Substitutions in a nanobody against an Hpt domain protein

The target is an Hpt domain-containing protein from Planctomycetota: MADQSSRPGSGPIHSEFAGDPEMKELIELFLSELPQRIESINAAFRDGDAATLTRLTHQLRGASAGYGFPTLGSAAGEIEDRLRTLGKAAAPLALAKVSAEVNTLIDLCRRASAA

The starting nanobody, numbered sequentially along its chain: QVQLQESGGGLVQPGGSLTLSCAASGYTSSIAIMGWFRQAPGKENEGVAAITGSTGATTYADSVKGRFTISRDNAKDTVYLRMNSLKPEDTAIYYCASLSLDDRTGYIYTYWGQGTQVTVSS

A model of the two together, with the target as the first chain:
């Protein structure tokens, strides 16, 4: 369980529900919204707004799990949990502590969209 | 690419003052946040103060409010931490940090300085 090297593949990530025709349109809608979610995350960084970033990762955590992207949901959840722990004193500085994890989340969003 | 250099640390008596500075080089227009963190022996890294590049808004850890002041010279990409009423509990290595955003890719780059020691000792 200490081996993290298998997590960041370079290829597309597909929904666990990709074979369900009832989910196809919902998955496509979710994926179409990911670029805007990335832009909102970047705006929160630009403004130093850790509270907004916490809310955005909370929303993405839930949506990603619901549309069959558990790796994306877990990455969002780790950021959310870390920010809630770090943000009690100097919340904007918590952003410096999660920047690498946010970059990983952005990569995962792109790999999901490439599918 | 931003490189950060801290200065101004040293040994001071309780109740004394120091001013830390952090000069950014590599000239980037995308610095979103600059700030100070500190790490005391055996303790976690703690955020101390931050200032946004966009509005100049400041934020402080509760432990330093009223005693520390962060400011920024936007023309020189330099941030300062004026520390007054220093206590032994403020003893730590102080690190400057910078968050830069690449608008083209959305990636966030965090740069850290090498640290400057502040020792408050009676």
């Amino acid at each position: 369980m200490a081996d993290q090297s298998s997590r960041p593949g370079s290829g597309p990530i597909h929904s666990e529900f990709a074979g369900d025709p009832e989910m196809k349109e919902l998955i496509e809608l979710f994926l179409s919204e990911l670029p805007q979610r990335i832009e909102s995350i970047n705006a929160a960084f630009r403004d130093g707004d850790a509270a907004t970033l916490t809310r955005l990762t909370h929303q993405l955590r839930g949506a990603s799990a619901g549309y069959g992207f558990p790796t994306l949901g877990s990455a969002a959840g780790e950021i959310e949990d870390r920010l809630r722990t770090l943000g009690k004193a100097a919340a904007p500085l918590a952003l410096a502590k999660v920047s690498a994890e946010v970059n990983t989340l952005i990569d995962l969003c792109r790999r999901a969209s490439a599918a | 690419q931003v490189q950060l250099q801290e200065s101004g640390g040293g040994l001071v008596q309780p109740g004394g003052s120091l001013t830390l500075s952090c000069a950014a080089s590599g000239y980037t227009s995308s610095i979103a946040i600059m700030g100070w963190f500190r790490q005391a022996p055996g303790k976690e890294n703690e955020g101390v103060a931050a200032i946004t590049g966009s509005t100049g808004a400041t934020t402080y850890a509760d432990s330093v409010k009223g005693r520390f002041t962060i400011s920024r010279d936007n023309a020189k990409d330099t941030v300062y931490l004026r520390m007054n009423s220093l206590k032994p509990e403020d003893t730590a290595i102080y690190y400057c940090a910078s968050l830069s955003l690449d608008d083209r890719t959305g990636y966030i780059y965090t740069y850290w300085g090498q640290g400057t020691q502040v020792t408050v000792s009676s």

Every structure and effect on binding here is a computational prediction, not a measurement.

Binder Leu99 rests against target Phe45, Leu95 and Ala96, and the Gly106 backbone hydrogen-bonds to target Asn42. Is the predicted effect of L99I with G106P, both in CDR3, positive, negative or null?

Result: Strongly negative, so the starting design remains the template. No reliable pose emerges. Proline may distort the loop, though the pair is not separated here.

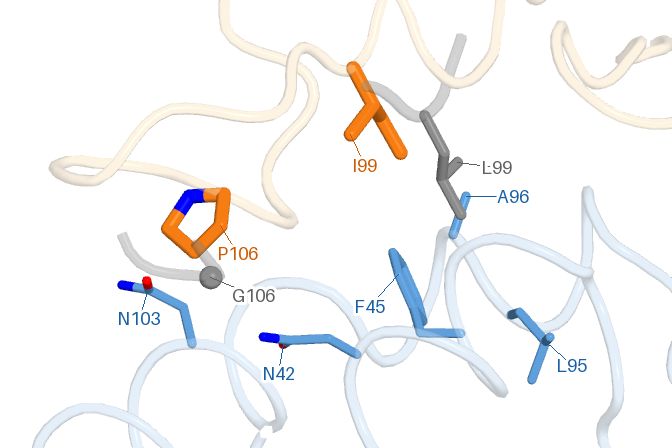
L99I and G106P near target Asn42, Phe45, Leu95 and Ala96, with old side chains gray, new ones orange and target residues blue. Only one of the repeated predictions is pictured each time, with dashes for its possible hydrogen bonds; some don't hold up in repeat predictions, and the text doesn't count them.

Binder Ile108, also in CDR3, contacts target Phe45, Ser99, Val102 and Asn103. Is predicted binding worse or better with I108T and L99G?

Result: Much worse, with no dependable placement. Shrinking two hydrophobic side chains probably leaves target Phe45 poorly covered.

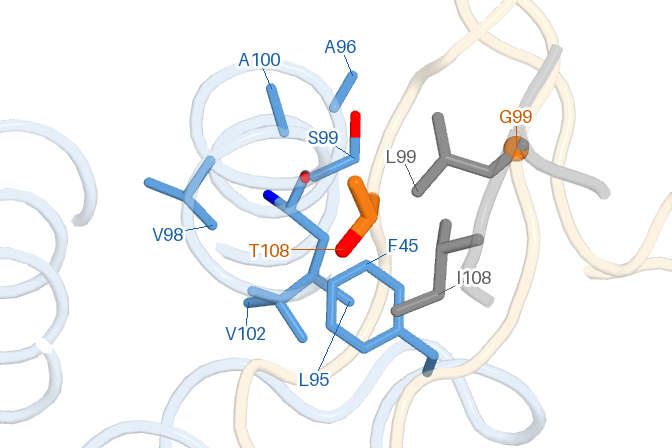
I108T and L99G, laid onto the template's pose, near target Phe45, Leu95 and Val102.

In CDR1, Ile33 lies against target Gly48, while Gly35 grazes target Leu93. Does the I33Y, G35Y variant lose or gain predicted affinity?

Result: It loses affinity. The tyrosines hydrogen-bond to the target backbone at Gly48 and Pro92, respectively, but binder Phe37 loses target Leu93 and binder Leu99 loses target Leu95. The rings may crowd out existing packing.

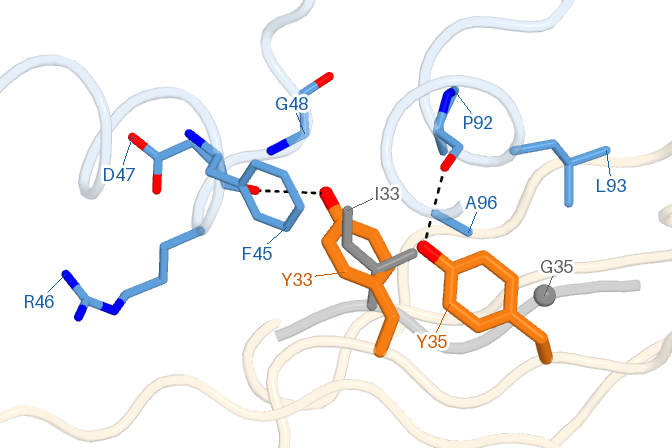
I33Y and G35Y beside target Gly48, Pro92 and Leu93.

Binder Leu99 and Ile108 share target Phe45. Is L99R with I108F a predicted gain or loss for binding?

Result: Seemingly a large loss, and the pose is uncertain. A charge and a bulky ring likely fit this hydrophobic patch badly.

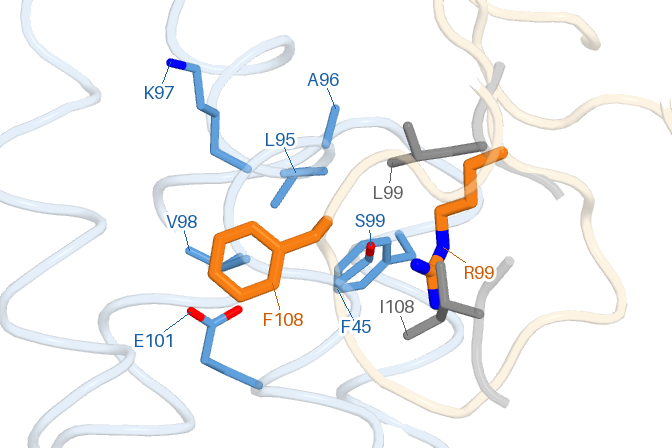
I108F and L99R, superposed on the template's pose, near target Phe45, Leu95 and Ala96.

Ser54 in CDR2 brushes target Arg46 and Asp47, and Thr110 in CDR3 hydrogen-bonds to target Ser99. Does S54V with T110N improve or worsen predicted binding?

Result: Neither, so the template stays. Val54 makes no lasting contact. Asn110 keeps the bond and adds one to the backbone of target Ala96, which binder Phe37 stops touching, so the changes may cancel.

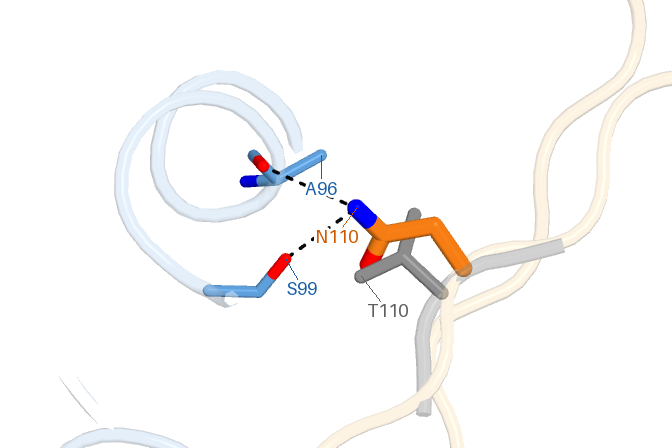
T110N beside target Ala96 and Ser99.

In CDR3, Leu101 touches target Asn42, while Tyr107 lies on target Asn103, Ile106 and Asp107, hydrogen-bonding to Asp107 and Arg110. Is the predicted effect of L101Q with Y107L positive, negative or null?

Result: Negative, with no trustworthy pose. A more polar residue at 101, perhaps combined with losing the ring, may weaken the loop's hold.

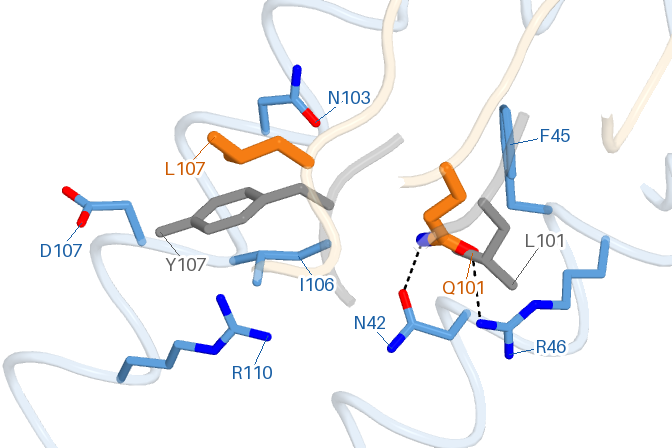
L101Q and Y107L near target Asn42, Asn103, Ile106 and Arg110.

Binder Gly106 and Tyr107 together span target Asn42 to Arg110. Is modelled binding worse or better with G106T and Y107R?

Result: Worse, and the binder cannot be placed reliably. The new arginine might be repelled by target Arg110, or threonine might strain the loop.

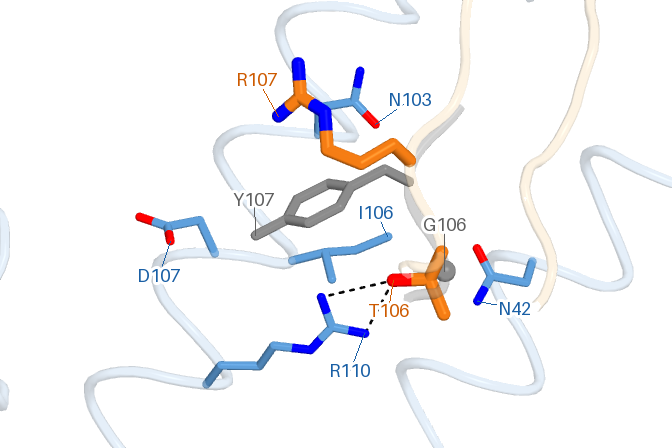
G106T and Y107R near target Asn42, Asp107 and Arg110.

Ala32 in CDR1 just reaches target Phe45 and Arg46, and binder Thr110 bonds to target Ser99. Does the A32V, T110V variant lose or gain predicted affinity?

Result: It gains affinity and becomes the template. Val32 packs against target Arg46, while Val110 gives up the hydrogen bond and only skims target Ala96 and Ser99. The added nonpolar contact may help, though neither substitution is tested alone.

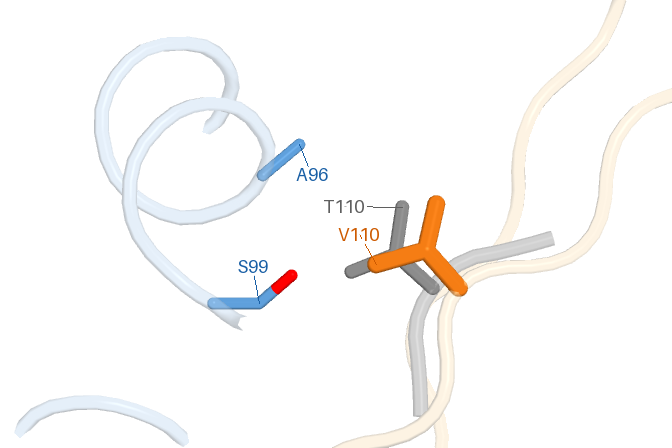
T110V beside target Ala96 and Ser99.

Binder Ile33 now rests on target Pro92 and Leu95, and Leu99 still meets target Phe45, Leu95 and Ala96. Is I33T with L99S a predicted gain or loss?

Result: Seemingly a large loss. The pose moves, Thr33 scarcely reaches target Pro92, and Ser99 only grazes target Phe45. Smaller polar side chains probably cannot fill this nonpolar site.

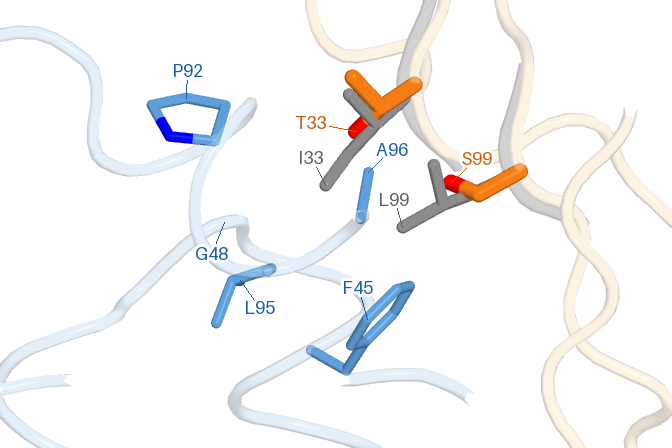
I33T and L99S near target Phe45, Pro92 and Leu95.

Binder Leu101 contacts target Asn42 and Arg46, and Tyr107 covers target Asn103 and Ile106. Does L101R with Y107E improve or worsen predicted binding?

Result: It worsens it greatly, leaving no credible pose. Arg101 would bring like charge toward target Arg46, and glutamate may cover target Ile106 poorly.

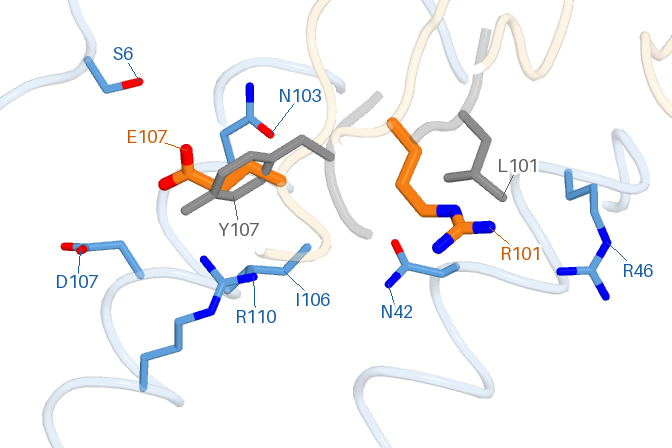
L101R and Y107E near target Asn42, Arg46, Ile106 and Asp107.

Binder Val32 leans on target Arg46, and Ile33 on target Pro92 and Leu95. Is the predicted effect of V32Q with I33T positive, negative or null?

Result: Strongly negative. Both new residues make only glancing contact, and hydrogen bonds from binder Ser54 and Gly106 to the target disappear. Losing nonpolar packing in CDR1 seems to loosen the other loops too.

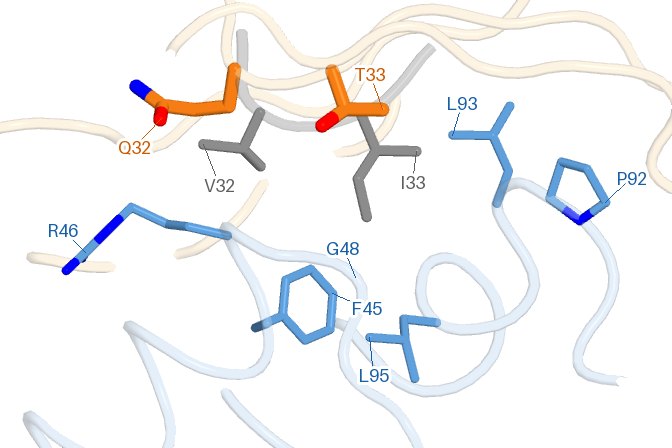
V32Q and I33T near target Arg46, Pro92 and Leu95.

Thr52 in CDR2 brushes target Arg46, Asp47 and Gly48, and binder Leu99 sits on the target's Phe45 patch. Is predicted binding worse or better with T52V and L99I?

Result: Better, and both enter the template. Val52 packs against target Asp47, Ile99 keeps leucine's partners, and binder Ile33 regains target Gly48. A closer fit is plausible. Since isoleucine is accommodated here, proline looks the likelier cause of the first variant's loss.

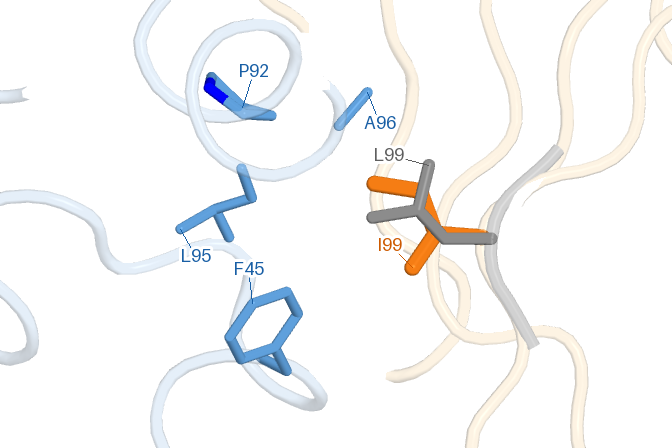
L99I beside target Phe45, Leu95 and Ala96.

Ser29 in CDR1 has no stable target contact, and Asp103 in CDR3 forms a salt bridge with target Arg46. Does the S29D, D103E variant lose or gain predicted affinity?

Result: It gains affinity and is the new template. Glu103 retains the bridge and Asp29 stays clear of the target, so the contacts do not explain the gain.

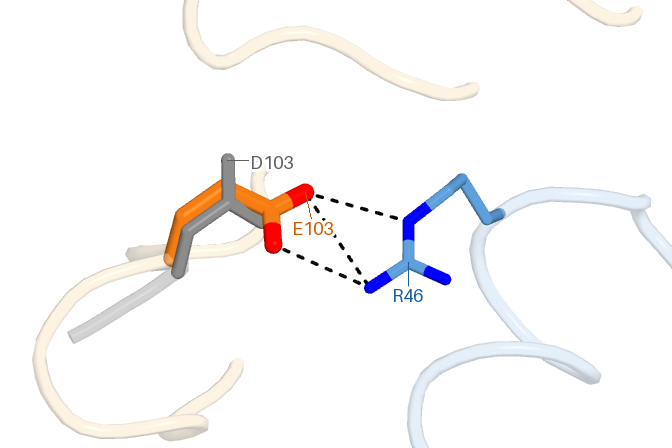
D103E beside target Arg46.

Binder Ile33 touches target Gly48 and Pro92, and the backbone of Thr105 in CDR3 bonds to target Arg110. Is I33V with T105S a predicted gain or loss?

Result: Seemingly a wash, and neither is kept. Val33 holds target Pro92 but loses Gly48, while binder Val32 picks up target Phase-neighboring contact at Phe45. Ser105 preserves the bond, as expected for one made by the backbone.

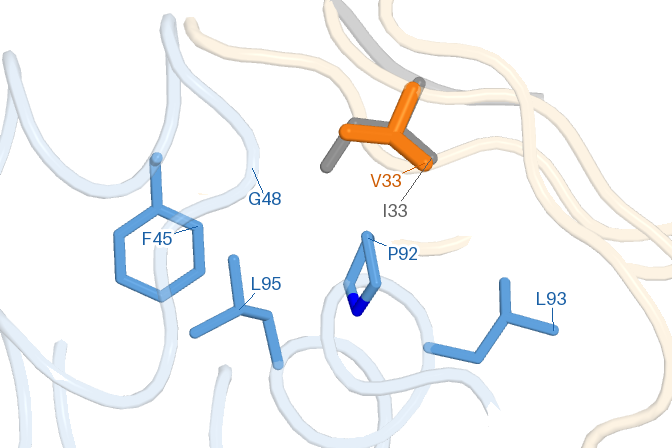
I33V near target Gly48 and Pro92.

Neither Gly53 in CDR2 nor Arg104 in CDR3 touches the target consistently. Does G53S with R104A improve or worsen predicted binding?

Result: It looks neutral, and the template stands. Both positions remain off the interface, which probably explains it, despite small packing gains elsewhere.

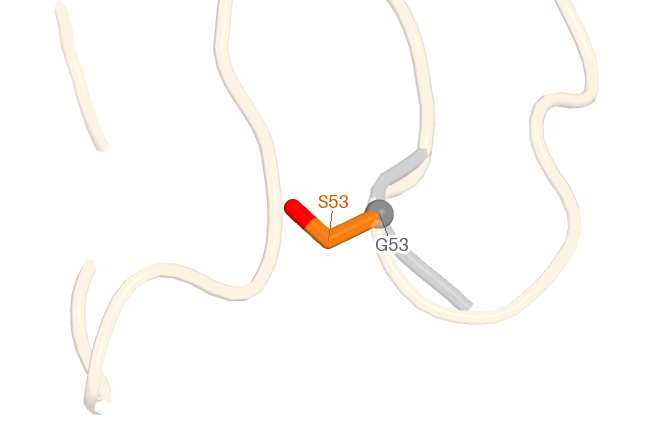
G53S, with no target residue close enough to draw.

The backbone of binder Gly106 bonds to target Asn42, and Tyr107 contacts target Asn103, Ile106 and Arg110. Is the predicted effect of G106W with Y107L positive, negative or null?

Result: Null, so the template is unchanged. Trp106 keeps the bond and spreads over target Pro35, Ile38, Glu39, Asn42 and Ile106, while Leu107 retains only Asn103. The new packing may offset the lost ring.

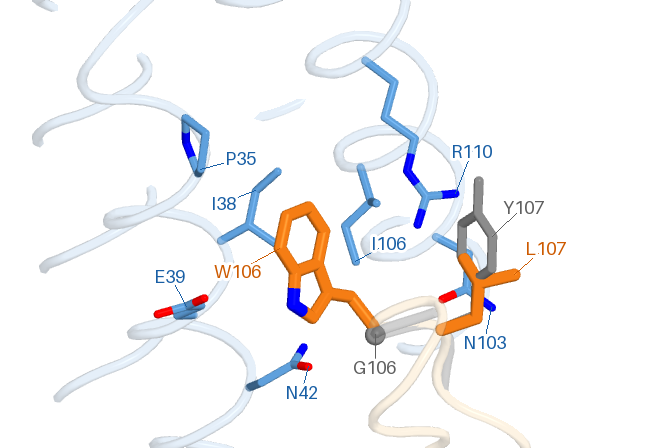
G106W and Y107L near target Pro35, Ile38, Asn42, Asn103 and Ile106.

The best design carries S29D, A32V, T52V, L99I, D103E and T110V, and is predicted to bind far better than the start, with a confident interface: QVQLQESGGGLVQPGGSLTLSCAASGYTDSIVIMGWFRQAPGKENEGVAAIVGSTGATTYADSVKGRFTISRDNAKDTVYLRMNSLKPEDTAIYYCASISLDERTGYIYVYWGQGTQVTVSS

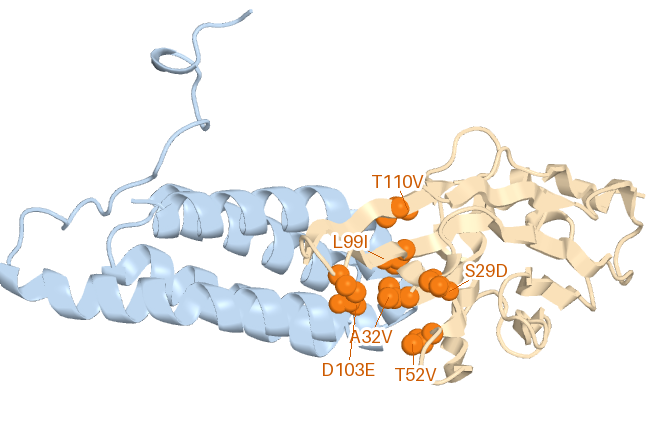
The final complex, with the target pale blue, the binder pale orange and substituted side chains as orange spheres.

What does this target want from a binder? The predictions favor medium-sized aliphatic side chains at binder positions 99 and 108 against target Phe45, and at 33 against target Pro92, with framework Phe37 covering target Leu93 and Ala96. Around target Arg46 and Asp47, they favor binder valines at 32 and 52, leucine at 101 and an acid at 103. Binder position 110 needs no hydrogen bond.

The predictions also favor keeping the backbone bonds from binder 105, 106 and 108 to target Arg110, Asn42 and Asn103, with an aromatic residue near target Ile106, either Tyr107 or perhaps Trp106. Judging from paired substitutions, they disfavor polar residues at binder 32, 33, 99 and 101, glycine at 99, threonine or phenylalanine at 108, tyrosines at 33 and 35 together, proline at 106 and charge at 107.